Researcher: How does a binder cover exposed hydrophobic side chains while accommodating the charges beside them? That is the problem on the strands and loops of this DUF4387 domain-containing protein from Actinomycetes, and our starting point is a helical minibinder.

Target: MTTISDLALEVRSKNAGPFWVTMELFMRDADGYRAVSFVDERIVAELYRVDPGTIQIFRIPSLNIVKISFPRPVSQGSLRDRDMHAGQHHVPLALLAVRGD

Starting binder: MSDEERREELREKMEKLMKKLQEYIRKRRAKGAGGGSKKEFEEAKKLIQELWALADFFEDDELAEEMREVLEEMEEILEEEEEEN

Folding the sequences together gives this model.
Amino acid sequence: MTTISDLALEVRSKNAGPFWVTMELFMRDADGYRAVSFVDERIVAELYRVDPGTIQIFRIPSLNIVKISFPRPVSQGSLRDRDMHAGQHHVPLALLAVRGD
Amino acid sequence: MSDEERREELREKMEKLMKKLQEYIRKRRAKGAGGGSKKEFEEAKKLIQELWALADFFEDDELAEEMREVLEEMEEILEEEEEEN
């Protein structure tokens, strides 16, 4: 099973202000970029439990980069878990299986 | 291509795009207020989207925020034009 993280140069997430999350897929090459074309608002909405109407996806084929932004989910764990998950928001996205496996 | 070669490729692309942005700004100043075509506007928007992504990749948060803000302003301009037409 091949995941997005296997094909990416890097998968990152960061907070965009207090209410938004931005995620970036930095793919190694055009083949990797094409392999993640299935990632759309519906997939992201199911994965992160957010309203698909709030999701913005920017596709930059010249750089093999996909940027995804949506409102920060309202979820609670311990403060320690929250701090770890803030640096790991991209993990569910990075572990998606790519089509054509 | 190795990961380091890919990173160097992106760095070189970022440098080229910064030069293109400077030239776009210079041309806009020479044309004055209200200058520029829809084609030039769309080309500038694409350039700024690419810089936004590269700024994030190289962790230049200040540039990334500047590019994001410009993109939001450009999207507002496009929405206004669609409403007028």

Modeller: The structures and binding effects discussed here are all computed, and none has been tested experimentally.

Researcher: The first round is p.Asp3Phe+p.Trp52Tyr. Binder Asp3 touches target Leu9 and pairs with Arg28, while Trp52 lies against target Phe58 and Lys67. Is predicted binding improved?

Modeller: No, it declines sharply, and no reliable pose emerges. Losing the salt bridge or shrinking the ring could be responsible, but the pair cannot be separated.

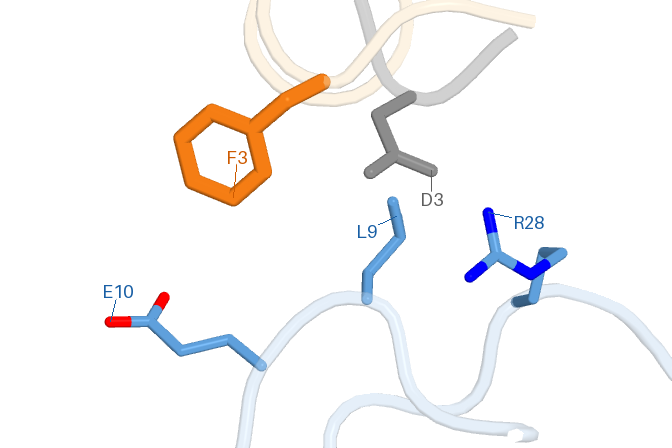
The p.Asp3Phe site with target Leu9, Glu10 and Arg28, showing the old side chain gray, the new one orange and target residues blue. In every panel, a dashed line is a polar contact in that particular model; the text counts only contacts that most of the models share.

Researcher: Ala53, in the binder's second helix, rests on target Ile65. Would p.Ala53Leu be preferred?

Modeller: No, the parent sequence, our best so far, is predicted to bind better. The variant has no dependable placement, perhaps because leucine crowds a spot that fits a methyl group.

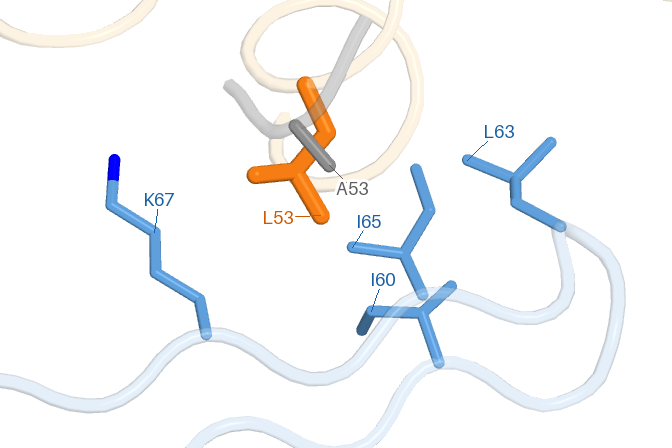
The p.Ala53Leu site with target Ile60, Leu63, Ile65 and Lys67.

Researcher: Lys46, in the same helix, makes no lasting target contact. Does p.Lys46Met leave binding unchanged?

Modeller: Yes, essentially, as modelled. Methionine finds no steady partner either, so we keep lysine.

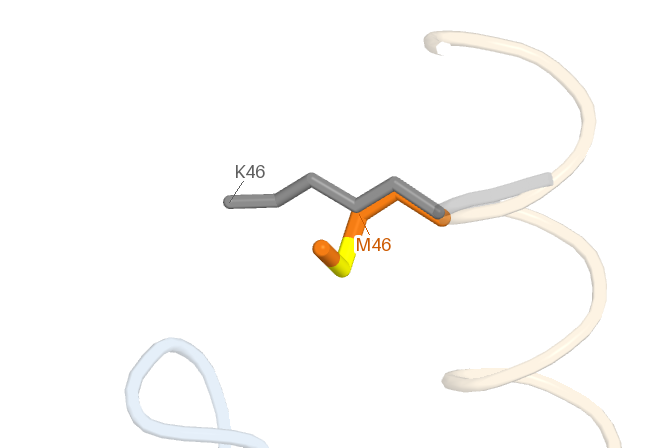
The p.Lys46Met site, with no target residue near enough to draw.

Researcher: Binder Glu50 hydrogen-bonds to target Ser62 and touches Leu63. True or false: p.Glu50Met strengthens binding.

Modeller: True, predicted binding improves greatly, and this becomes the parent sequence. Met50 gives up the hydrogen bond but covers target Ile60 and Leu63, which probably suit a flexible nonpolar chain better than a carboxylate. Binder Lys46 and Gln49 now reach target Phe58, although Trp52 leaves it and Asp56 loses its salt bridge to target Lys67.

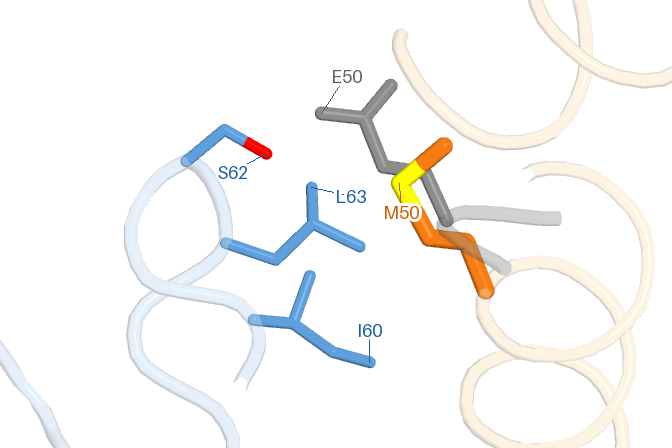
The p.Glu50Met site with target Ile60, Ser62 and Leu63.

Researcher: Binder Trp52 now sits against target Ala16, Thr22 and Lys67. Does p.Trp52Glu improve on the parent sequence?

Modeller: No, computed binding declines. Glu52 pairs with Lys67, but binder Gln49 loses its hydrogen bond to that lysine, Asp61 its bridge to target Lys14, and Arg68 its contact with target Ala16. An ion pair apparently cannot replace the broad indole surface.

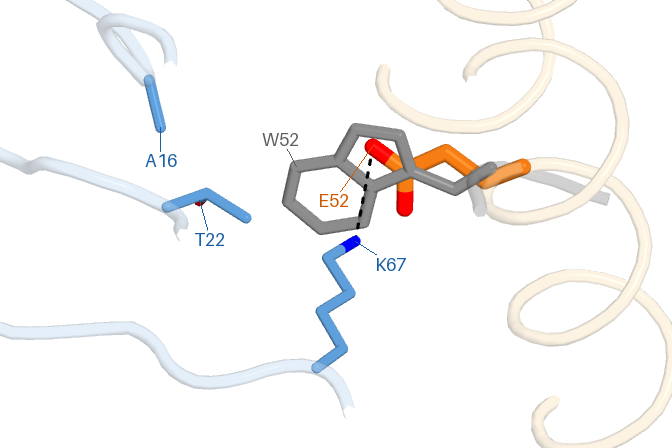
The p.Trp52Glu site with target Ala16, Thr22 and Lys67.

Researcher: Arg6, in the binder's first helix, touches target Leu9 and hydrogen-bonds to the backbone of Met27, Arg28 and Leu63. Would p.Arg6Phe be preferred?

Modeller: No, the parent sequence is predicted to bind far better, and the variant's pose is uncertain. Phenylalanine cannot donate hydrogen bonds, which likely removes an anchor.

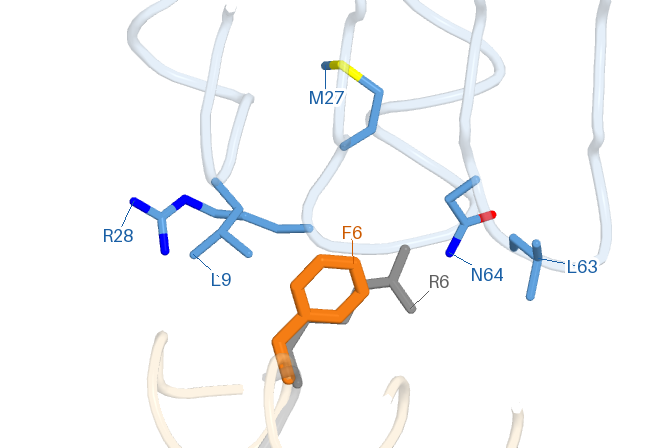
The p.Arg6Phe site with target Leu9, Met27, Arg28, Leu63 and Asn64.

Researcher: Arg68, in the binder's third helix, lies over target Ala16 and Gly17. Does p.Arg68Tyr leave binding unchanged?

Modeller: No, modelled binding drops steeply. Tyr68 holds no steady contact, and binder Asp3, Arg6 and Lys46 lose interactions, though Trp52 and Asp56 regain their earlier ones. Arginine's reach or charge may help seat this helix.

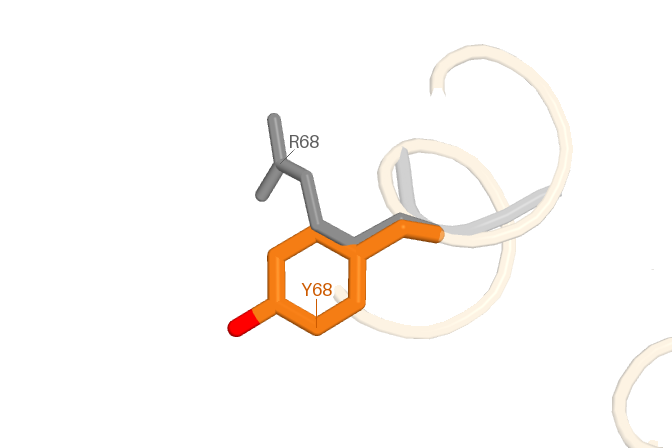
The p.Arg68Tyr site, with the old binder laid onto the new pose and no target residue near enough to draw.

Researcher: Binder Gln49 touches target Phe58 and hydrogen-bonds to Lys67, while Glu75 has no regular partner. True or false: p.Gln49Val+p.Glu75Gln strengthens binding.

Modeller: True, predicted binding improves, and both substitutions enter the parent sequence. Val49 contacts target Phe58 and Ile60, while Gln75 grazes target Gln56. Binder Trp52 and Leu71 settle onto Phe58 as Lys46 leaves it, and Asp56 pairs with target Lys67 again. Better hydrophobic coverage is a plausible reason, but neither substitution can take sole credit.

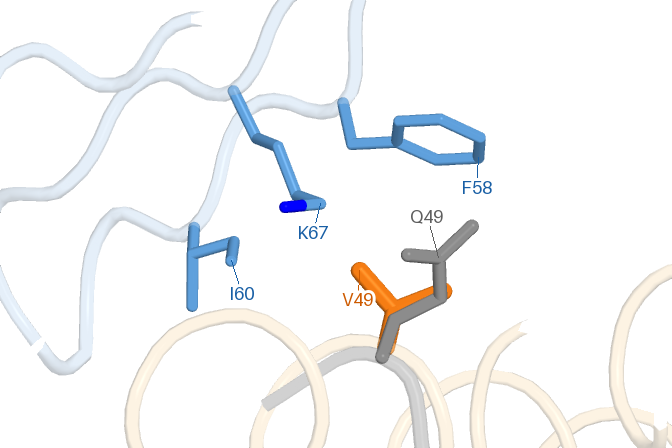
The p.Gln49Val site with target Phe58, Ile60 and Lys67.

Researcher: Binder Arg6 retains its backbone hydrogen bonds, and Gln75 only brushes the target. Does p.Arg6Ser+p.Gln75Leu bind better than the parent sequence?

Modeller: No, it is expected to bind much worse. Ser6 still touches target Leu9 but loses the hydrogen bonds, and Leu75 has no stable contact. This fits the phenylalanine result at position 6, though Leu75 may contribute.

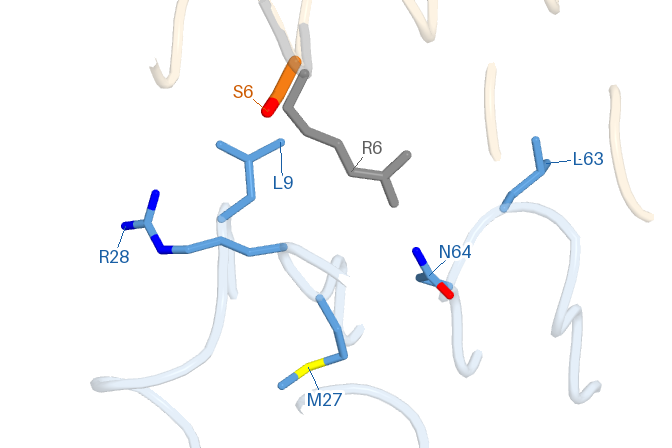
The p.Arg6Ser site with target Leu9, Met27, Arg28, Leu63 and Asn64.

Researcher: Ala64, in the binder's third helix, just grazes target Lys14. Would p.Ala64Ser be preferred?

Modeller: No, neither is predicted to bind better. Serine makes the same marginal contact, its hydroxyl apparently adding nothing, so alanine stays.

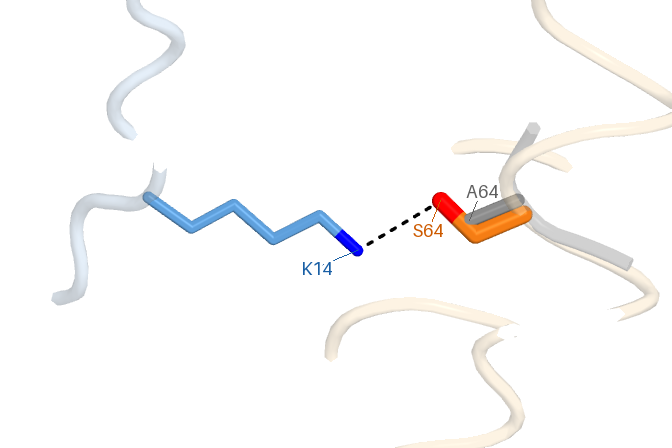
The p.Ala64Ser site with target Lys14.

Researcher: Binder Asp56 bridges target Lys14 and Lys67, lies near Glu24 and has a backbone hydrogen bond with Arg12, which the binder's own Phe58 skims. Does p.Asp56Arg+p.Phe58Leu leave binding unchanged?

Modeller: No, predicted binding falls heavily, with no trustworthy pose. Placing a positive charge between lysines is the likelier cause, despite the nearby glutamate, but the leucine's effect is not isolated.

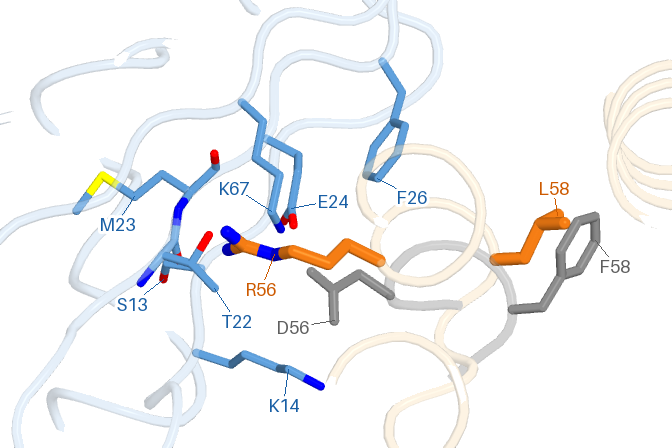
The p.Asp56Arg+p.Phe58Leu variant laid onto the earlier design's pose, with target Ser13, Lys14, Thr22, Met23, Glu24, Phe26 and Lys67.

Researcher: Binder Trp52 is back against target Phe58 and Lys67. True or false: p.Trp52Ser strengthens binding.

Modeller: False, computed binding gets much weaker. Ser52 hydrogen-bonds to Lys67, but binder Leu71 leaves target Phe58 and Asp61 parts from target Lys14. As with glutamate, a polar link seems a poor exchange for a large ring that may also brace neighbouring contacts.

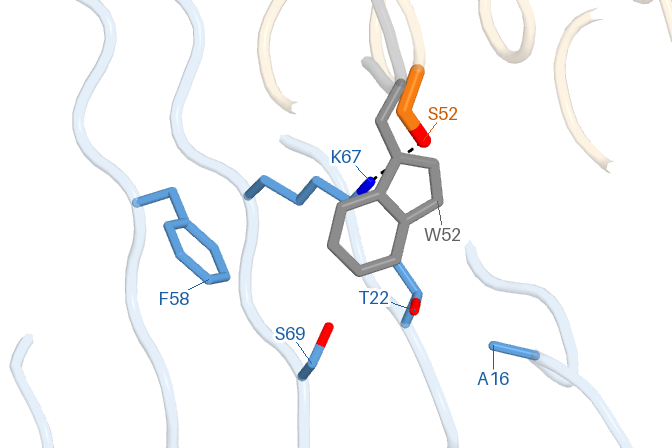
The p.Trp52Ser site with target Ala16, Thr22, Phe58, Lys67 and Ser69.

Researcher: Leu54, in the binder's second helix, meets target Leu63. Does p.Leu54Gln improve binding?

Modeller: No, the prediction is far poorer, without a convincing pose. An amide probably pays to shed water here and gains little from a hydrocarbon neighbour.

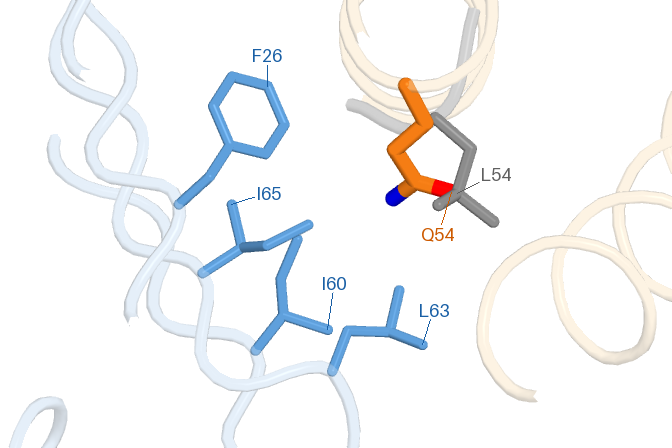
The p.Leu54Gln site with target Phe26, Ile60, Leu63 and Ile65.

Researcher: Glu59, in a binder loop, pairs with target Arg12. Would p.Glu59Asp be preferred?

Modeller: Yes, it is predicted to bind better and becomes the parent sequence. Asp59 bridges both target Arg12 and Lys14, while binder Asp56 trades its salt bridge with Lys14 for a backbone hydrogen bond. The shorter chain seems to position the same charge more usefully.

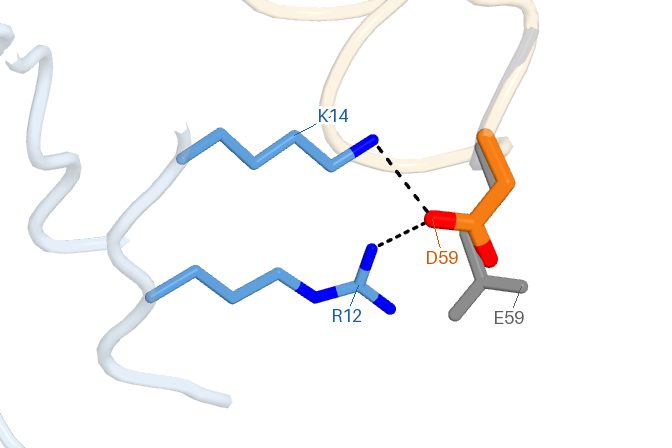
The p.Glu59Asp site with target Arg12 and Lys14.

Researcher: Binder Arg68 still rests on target Ala16. Does p.Arg68Glu leave binding unchanged?

Modeller: No, modelled binding goes down substantially. Glu68 makes no lasting contact, although binder Asp56 recovers its bridge to target Lys14. Like tyrosine, glutamate loses the Ala16 contact, but that alone hardly explains so large a drop.

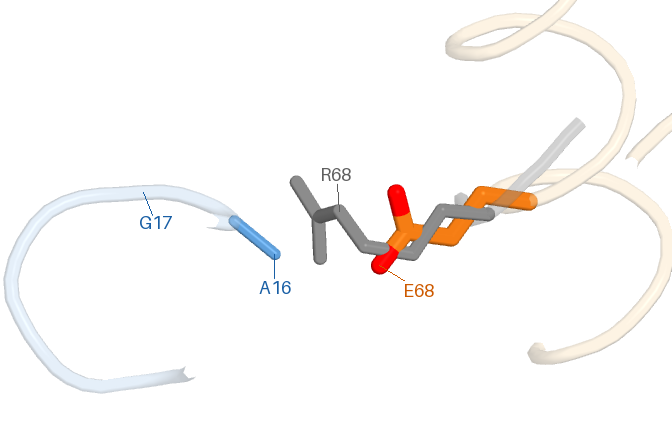
The p.Arg68Glu site with target Ala16 and Gly17.

Researcher: Glu72, in the binder's third helix, has no steady target partner. True or false: p.Glu72Arg strengthens binding.

Modeller: False, predicted binding is essentially unchanged. Arginine also stays clear of the target, presumably making the charge reversal harmless, and we keep glutamate.

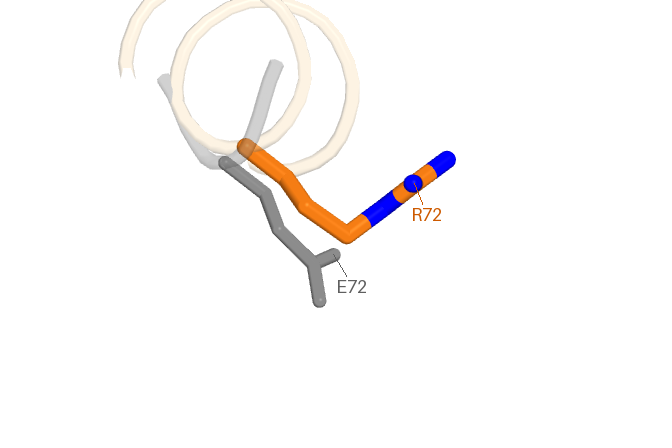
The p.Glu72Arg site, with no target residue near enough to draw.

Researcher: Which design comes out best overall?

Modeller: The one carrying p.Gln49Val+p.Glu50Met+p.Glu59Asp+p.Glu75Gln. It has a confidently modelled interface and is predicted to bind far better than the start.

Final binder: MSDEERREELREKMEKLMKKLQEYIRKRRAKGAGGGSKKEFEEAKKLIVMLWALADFFDDDELAEEMREVLEEMQEILEEEEEEN

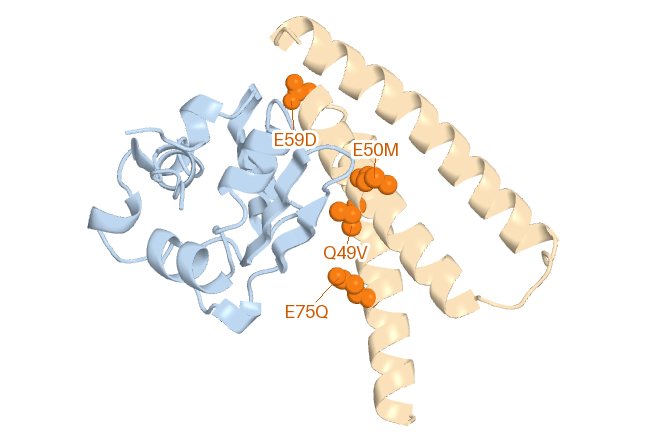
The whole final complex, with the target pale blue, the binder pale orange and side chains that differ from the start as orange spheres.

Researcher: What does this target want from a binder?

Modeller: The predictions favor nonpolar coverage of target Phe58, Ile60, Leu63 and Ile65. The binder supplies it with Met50, a bulky Trp52, a small Ala53 and Leu54, joined by Val49 and Leu71. They also favor carboxylates facing target Arg12, Lys14 and Lys67, supplied by binder Asp56, Asp59 and Asp61. On the flanks, they favor keeping binder Arg6 for its hydrogen bonds to the target backbone and Arg68 over target Ala16.

The substitutions tried at binder positions 46, 64 and 72 make little predicted difference. Avoid enlarging Ala53, making positions 52 or 54 polar, replacing Arg6 or Arg68, and probably reversing the charge at 56.